# Editing a minibinder against a Gallaecimonas DUF6795 protein

The target was a DUF6795 domain-containing protein from Gallaecimonas.

Target sequence: MTIFAKKVPINLSPEINGVIKEKGKPVAHIEVERSVYLNFTGDYYTDKALTDSDGKFHFPEKTIELKKPSSITTVVKRHELYVEYKNKHIPIWFMNIHTLNPVNVVSEKLKKLNCDLENQEQQFDFEDSEYPASTFSTLTLCRWNDN

Starting minibinder: SPDRRADGIIAAVRAFGVPIDNSIEAKITREVTKNDLGPEETFQALKSLLAKYISDPSALAIAEKIVDFAREKGISNQDDFAEVRDELAEELAQ

Modelled complex:
């Protein structure tokens, strides 16, 4: 099979919305970092957002032009969020995704993150009807309640 | 990088029939990649973590042989495994 030279759009991340809190109080004006690693390029694709006066942060959907990996390559897209706070680099989201396509359940979970830095990191597992043989597992201190 | 070594080894372990749940993969890769480990430290961490999560002795033996093979061959990523796949299969068949 001939490897195509042209680049195609690859979805790195859905839109992300969330709030950063500490002991229930919003944390304003701090840096949130989004980092997406692709195993077939070996590169990290990063950008940053600041929380507003209500502790809210936002990242737009992100797509990048890349050559597709070989069809036999197992894809690993490692999606991470971090907060820089009080001289600590605090992980708030970690997930491995084995498709370059958007995954609906992941997009839904990233629409409204409630991230209290005092929460313990937990594992949460999600399923998506388009990927019935797969489980999408995150390590996160974030939750999905409005409190 | 520890990322590429971890991903390559997990892919190889799965390819030889050892199930690794995505939740276990997340725990292993998070732990291995949180520091910038050198190759030897990465292989040692992977071996320890695989031993922590794989309870079936036959499956663990396969996984450990794959890590040891990767260490001996200087494997740094999934593509390196592709170059030596037949040799690895022979090693595992013994």
């Amino acid at each position: 099979m001939t490897i195509f030279a042209k680049k195609v759009p690859i979805n790195l991340s859905p839109e992300i919305n969330g709030v950063i809190k500490e002991k229930g109080k919003p944390v304003a004006h701090i840096e949130v970092e989004r980092s997406v690693y692709l195993n077939f390029t070996g590169d990290y694709y990063t950008d940053k957002a600041l929380t507003d006066s209500d502790g809210k942060f936002h990242f737009p959907e992100k797509t990048i032009e890349l050559k597709k990996p070989s069809s036999i390559t197992t894809v690993v897209k490692r999606h991470e969020l971090y907060v820089e706070y009080k001289n600590k680099h605090i992980p708030i989201w970690f997930m491995n995704i084995h498709t370059l396509n958007p995954v609906n359940v992941v997009s839904e979970k990233l629409k409204k993150l409630n991230c209290d830095l005092e929460n313990q990191e937990q594992q949460f597992d999600f399923e998506d009807s388009e990927y019935p043989a797969s489980t999408f597992s995150t390590l996160t201190l974030c939750r999905w309640n409005d409190n | 990088s520890p990322d590429r070594r971890a991903d390559g080894i997990i892919a190889a372990v799965r390819a030889f029939g050892v199930p690794i749940d995505n939740s276990i993969e997340a725990k292993i890769t998070r732990e291995v990649t949180k520091n910038d480990l050198g190759p030897e430290e990465t292989f040692q961490a992977l071996k320890s973590l695989l031993a922590k999560y794989i309870s079936d002795p036959s499956a663990l033996a396969i996984a450990e042989k794959i890590v040891d093979f990767a260490r001996e061959k200087g494997i740094s990523n999934q593509d390196d495994f592709a170059e030596v796949r037949d040799e690895l299969a022979e090693e595992l068949a013994q």

All structures and changes in binding described here were computed, not measured.

## 1. N22Q + R30F

This pair of edits in binder helix 2 was computed to be strongly unfavorable. In the parent, the starting design, N22 hydrogen-bonded to the backbone of target T135, while R30 lay against target F94 and L139 and formed a salt bridge with E121. Glutamine lengthened the first side chain, and phenylalanine removed the second's charge. The variant had no reliable placement on the target, and neither edit could be blamed alone.

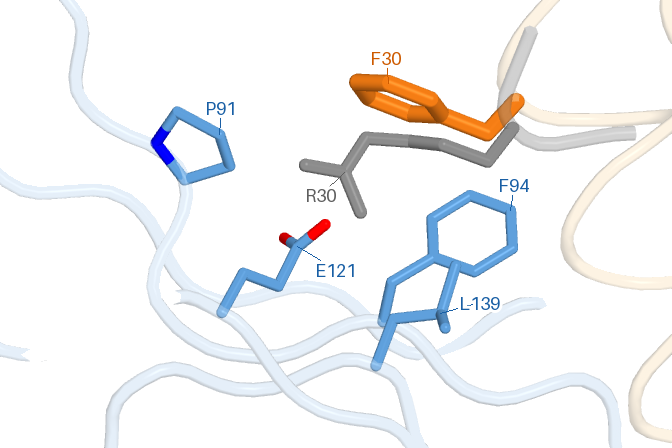
R30F, overlaid on the parent's pose near target P91, F94, E121 and L139, with the old side chain gray, the new one orange and target residues blue. Throughout, dashed lines are the polar contacts of just the one model drawn; only those that persist from model to model count as bonds in the text.

## 2. D3E + R30F

With D3E + R30F, the modelled interaction became much weaker. In binder helix 1, D3 had contacted target Y37, hydrogen-bonded to Y44 and paired with R78. The longer E3 kept both tyrosines but lost the salt bridge. Binder F30 nestled against target P91, F94, E121 and L139, yet could not pair with E121's charge. The extra packing may have been poor compensation for two lost salt bridges.

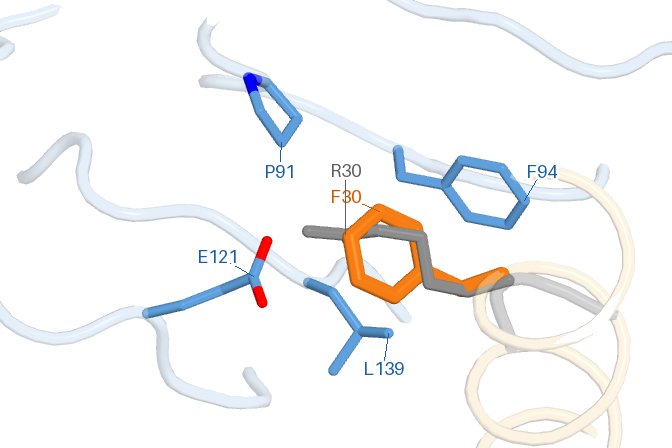
R30F beside target P91, F94, E121 and L139.

## 3. T29K + Q78Y

T29K + Q78Y was computed to be highly unfavorable. Binder T29, in helix 2, had rested against target R78 and hydrogen-bonded to N96. The binder's Q78, in helix 5, had made hydrogen bonds with target T74, including its backbone. No convincing complex emerged. Lysine may have been repelled by the target's arginine, or tyrosine may have been too large for the T74 loop.

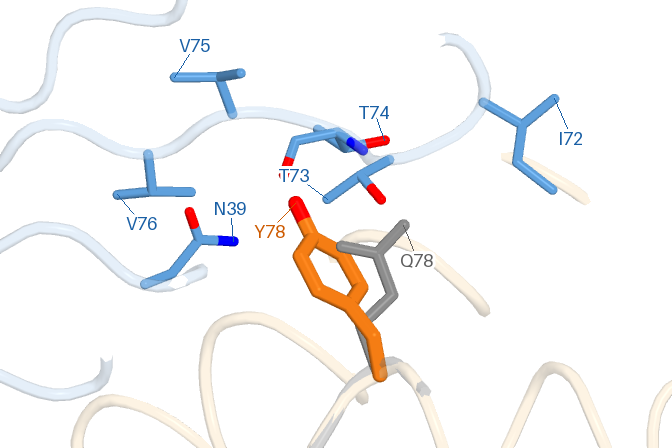
Q78Y, overlaid on the parent's pose near target N39, T73, T74 and V76.

## 4. D7Y + T29D

The modelled interaction weakened sharply with D7Y + T29D. Binder D7, in helix 1, had touched target N39 and V76 and supplied a second salt bridge to R78. Tyrosine removed that charge, while aspartate replaced binder T29's hydroxyl and methyl with a carboxylate. The binding arrangement became uncertain, so simply moving an acid to another neighbor of target R78 appeared insufficient.

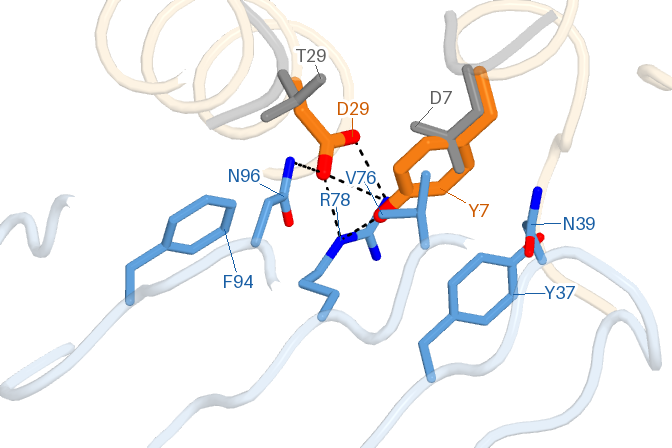
D7Y + T29D near target N39, V76, R78 and N96.

## 5. S1A + D3M

S1A + D3M was computed to be unfavorable. The binder's N-terminal S1 had only grazed target Y37, and alanine made no consistent contact. Binder M3 still lay against target Y37 and R78 but lacked aspartate's salt bridge and its hydrogen bond to Y44. Those polar losses were the likelier cause, although the edits were not separated.

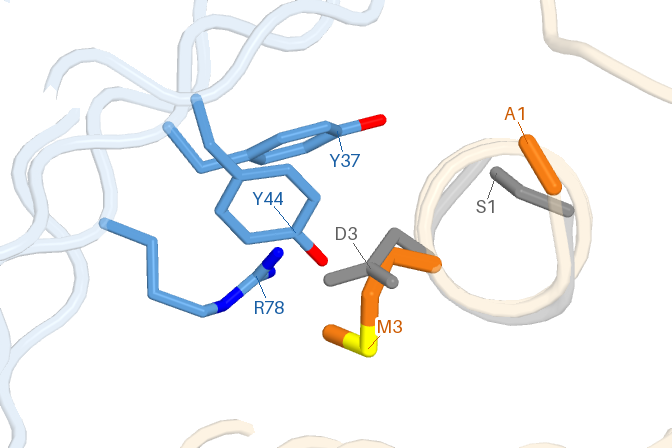
S1A + D3M near target Y37, Y44 and R78.

## 6. R4Y + D7I

R4Y + D7I, both in binder helix 1, made the modelled interaction far weaker. Binder R4 had hydrogen-bonded to the backbone of target N39 and lain against G42. Tyrosine put a rigid ring there, and isoleucine removed D7's ability to pair with target R78. Either could have contributed, and the variant could not be placed with confidence.

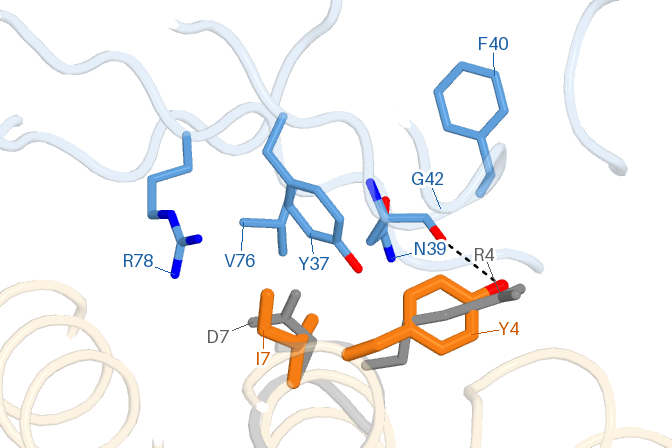
R4Y + D7I near target Y37, N39, G42, V76 and R78.

## 7. R4H

On its own, R4H was computed to be unfavorable. Binder H4 stayed against target G42 and gained packing and a hydrogen bond with Y37, but arginine's bond to the N39 backbone disappeared. The short, rigid imidazole may have suited this spot less well than a flexible side chain.

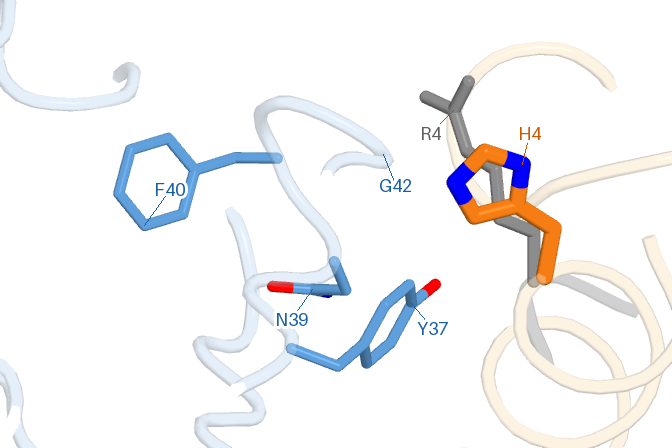
R4H beside target Y37, N39 and G42.

## 8. E25P + A26F

A large weakening of the modelled interaction followed E25P + A26F. In binder helix 2, E25 had contacted target N96 and hydrogen-bonded to H98, while A26 fitted against F94 and L139. The variant found no dependable pose. Proline, lacking a backbone NH, could have distorted the helix, and phenylalanine could have overfilled a space suited to a methyl group.

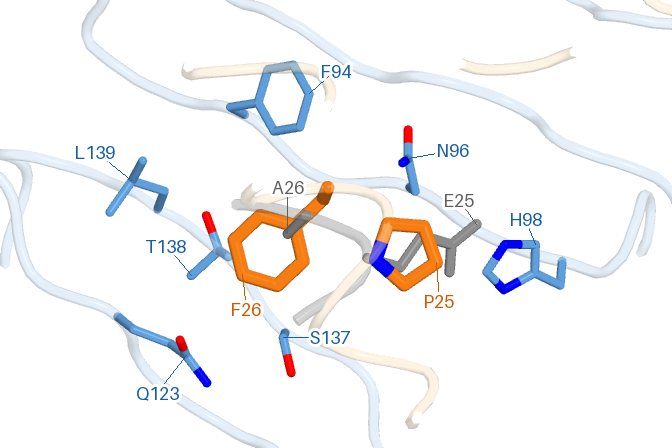
E25P + A26F near target F94, N96, H98 and L139.

## 9. D7F

The single edit D7F was computed to be very unfavorable. Binder F7 lay against target Y37, V76 and N96, giving up aspartate's salt bridge with R78. Helix 2 was affected too: binder N22 picked up target H98, but S23 lost Q123 and S137, and E25 lost its packing against N96. The ring probably both removed a useful charge and disturbed the neighboring helix's fit.

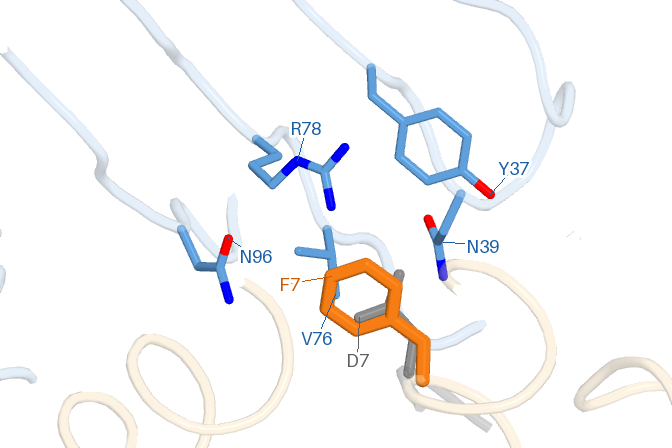
D7F among target Y37, N39, V76, R78 and N96.

## 10. R4Q

With R4Q, the modelled interaction became stronger. Binder Q4 kept the contact with target G42 and hydrogen-bonded to Y37 through its own backbone. Arginine's bond to target N39 was absent, as was binder S23's backbone bond to target S137, so the contacts did not readily explain the gain. Glutamine may have suited because it shed a positive charge near the target's R78 site while staying more flexible than histidine. This design became the parent.

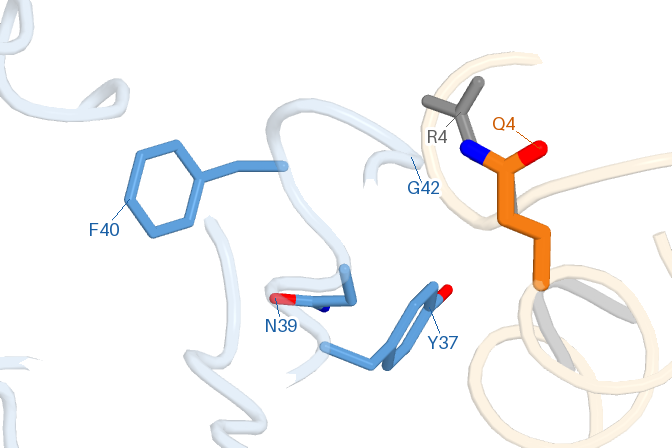
R4Q beside target Y37, N39 and G42.

## 11. T29E

Added to the new parent, T29E was computed to be strongly unfavorable. Binder T29 had contacted target R78 and hydrogen-bonded to N96, whereas the glutamate variant had no trustworthy placement. An acid beside an arginine looked complementary, but binder D3 and D7 already paired with that arginine. Together with the lysine and aspartate variants, this suggested a site suited to a small, uncharged residue.

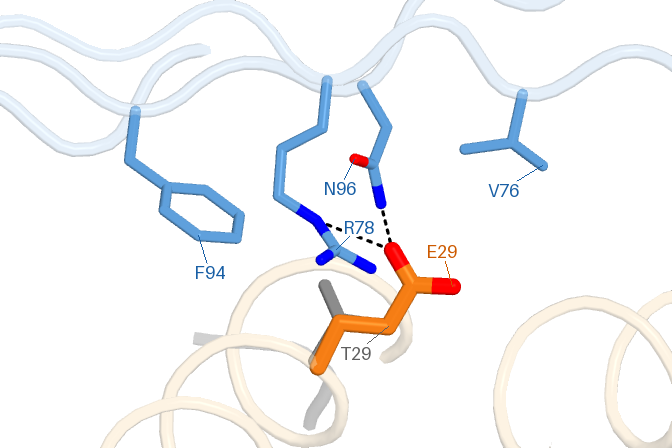
T29E near target V76, R78, F94 and N96.

## 12. D7G + K27R

D7G + K27R left the modelled interaction much weaker. Glycine removed binder D7's contact with target V76 and its bridge to R78, and could also have loosened helix 1. In helix 2, binder K27 had hydrogen-bonded to target Q123 and touched L139; arginine kept the charge with a bulkier tip. No clear pose remained. The earlier position 7 results made glycine the likelier cause, but K27R was never tested alone.

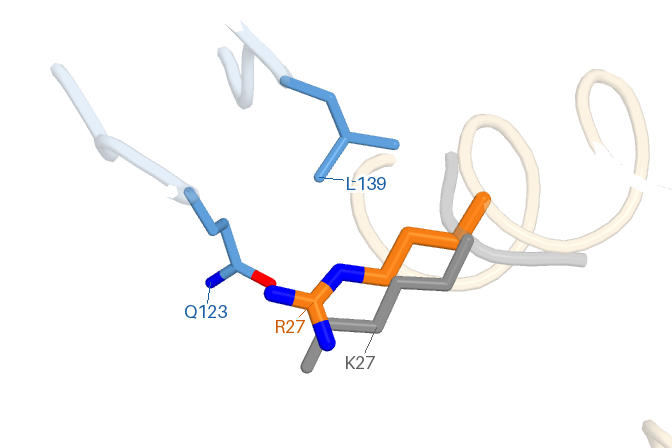
K27R, overlaid on the parent's pose near target Q123 and L139.

## 13. D79E

D79E was computed to be roughly neutral. This residue in binder helix 5 only brushed target T73, both as aspartate and as glutamate. An extra methylene at the rim apparently mattered little, and the edit was not kept.

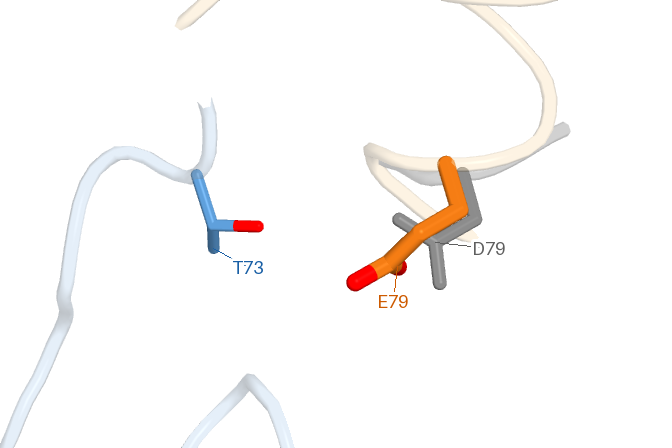
D79E beside target T73.

## 14. A11T + R30K

The modelled interaction grew stronger with A11T + R30K. In binder helix 1, A11 had hardly reached target T74, and the larger threonine settled against it. Binder K30 preserved arginine's salt bridge with target E121 and its contacts with F94 and L139, adding packing against P91 and E121. Lysine's slimmer tip may have let it fit that patch more closely while retaining its charge. The gain could not be divided between the edits, and both joined R4Q in the parent.

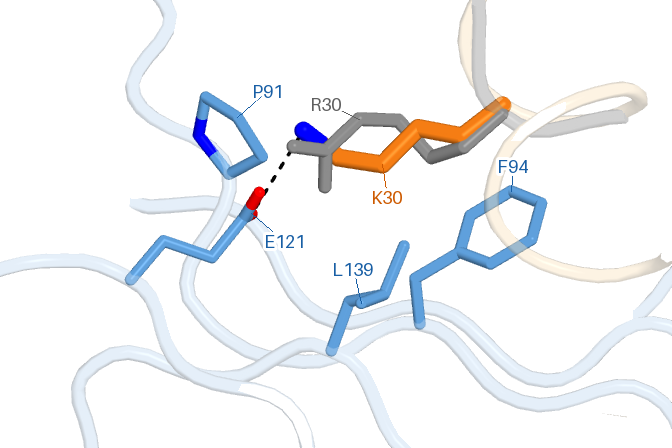
R30K beside target P91, F94, E121 and L139.

## 15. K30D

K30D was computed to be heavily unfavorable. Binder K30 had spanned target P91, F94 and L139 and paired with E121. Aspartate offered much less hydrocarbon and would have brought a negative charge toward that glutamate, which plausibly explained why no credible complex formed. The parent was retained.

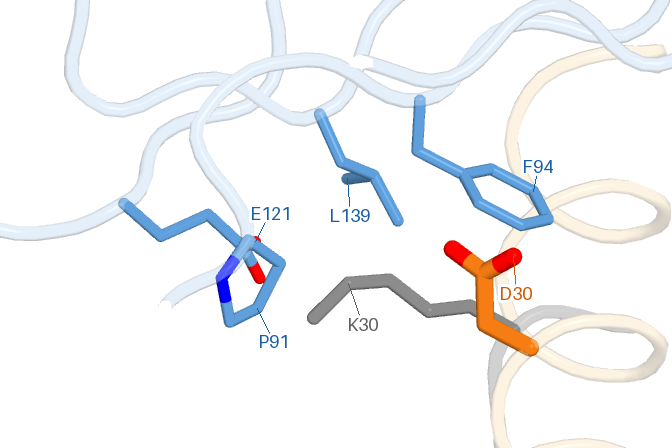
K30D, overlaid on the parent's pose near target P91, F94, E121 and L139.

## The best design

Design 14, carrying R4Q + A11T + R30K, was the best overall. Its interface was modelled with confidence, and its predicted binding was stronger than the starting design's. In this complex, binder Q4 also hydrogen-bonded to the backbone of target N39.

Final sequence: SPDQRADGIITAVRAFGVPIDNSIEAKITKEVTKNDLGPEETFQALKSLLAKYISDPSALAIAEKIVDFAREKGISNQDDFAEVRDELAEELAQ

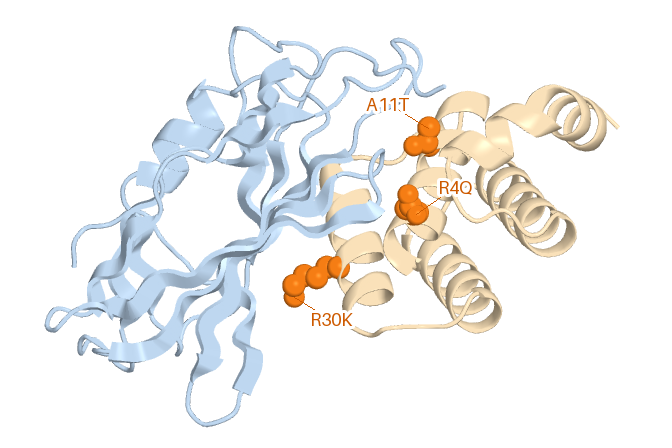
The whole final complex, with the target pale blue, the binder pale orange and side chains that differ from the start as orange spheres.

## What the target wants from a binder

In helix 1, the predictions favored aspartates at binder positions 3 and 7, both paired with target R78. They preferred glutamine at position 4, beside target Y37, N39 and G42, to arginine or histidine. Threonine at binder position 11, against target T74, was favored as part of a pair with K30.

In helix 2, they favored a small, neutral threonine at binder position 29, by target R78 and N96. Position 30 suited a long, positive side chain able to cover target F94 and L139 and reach E121. Binder N22, E25, K27 and Q78 supplied hydrogen bonds, and A26 a compact hydrophobic contact, though none of these was varied alone.

The predictions argued most directly against a ring at binder position 7 and an acid at 29 or 30. More broadly, every design that traded a salt-bridging residue for an uncharged one had a weaker modelled interaction.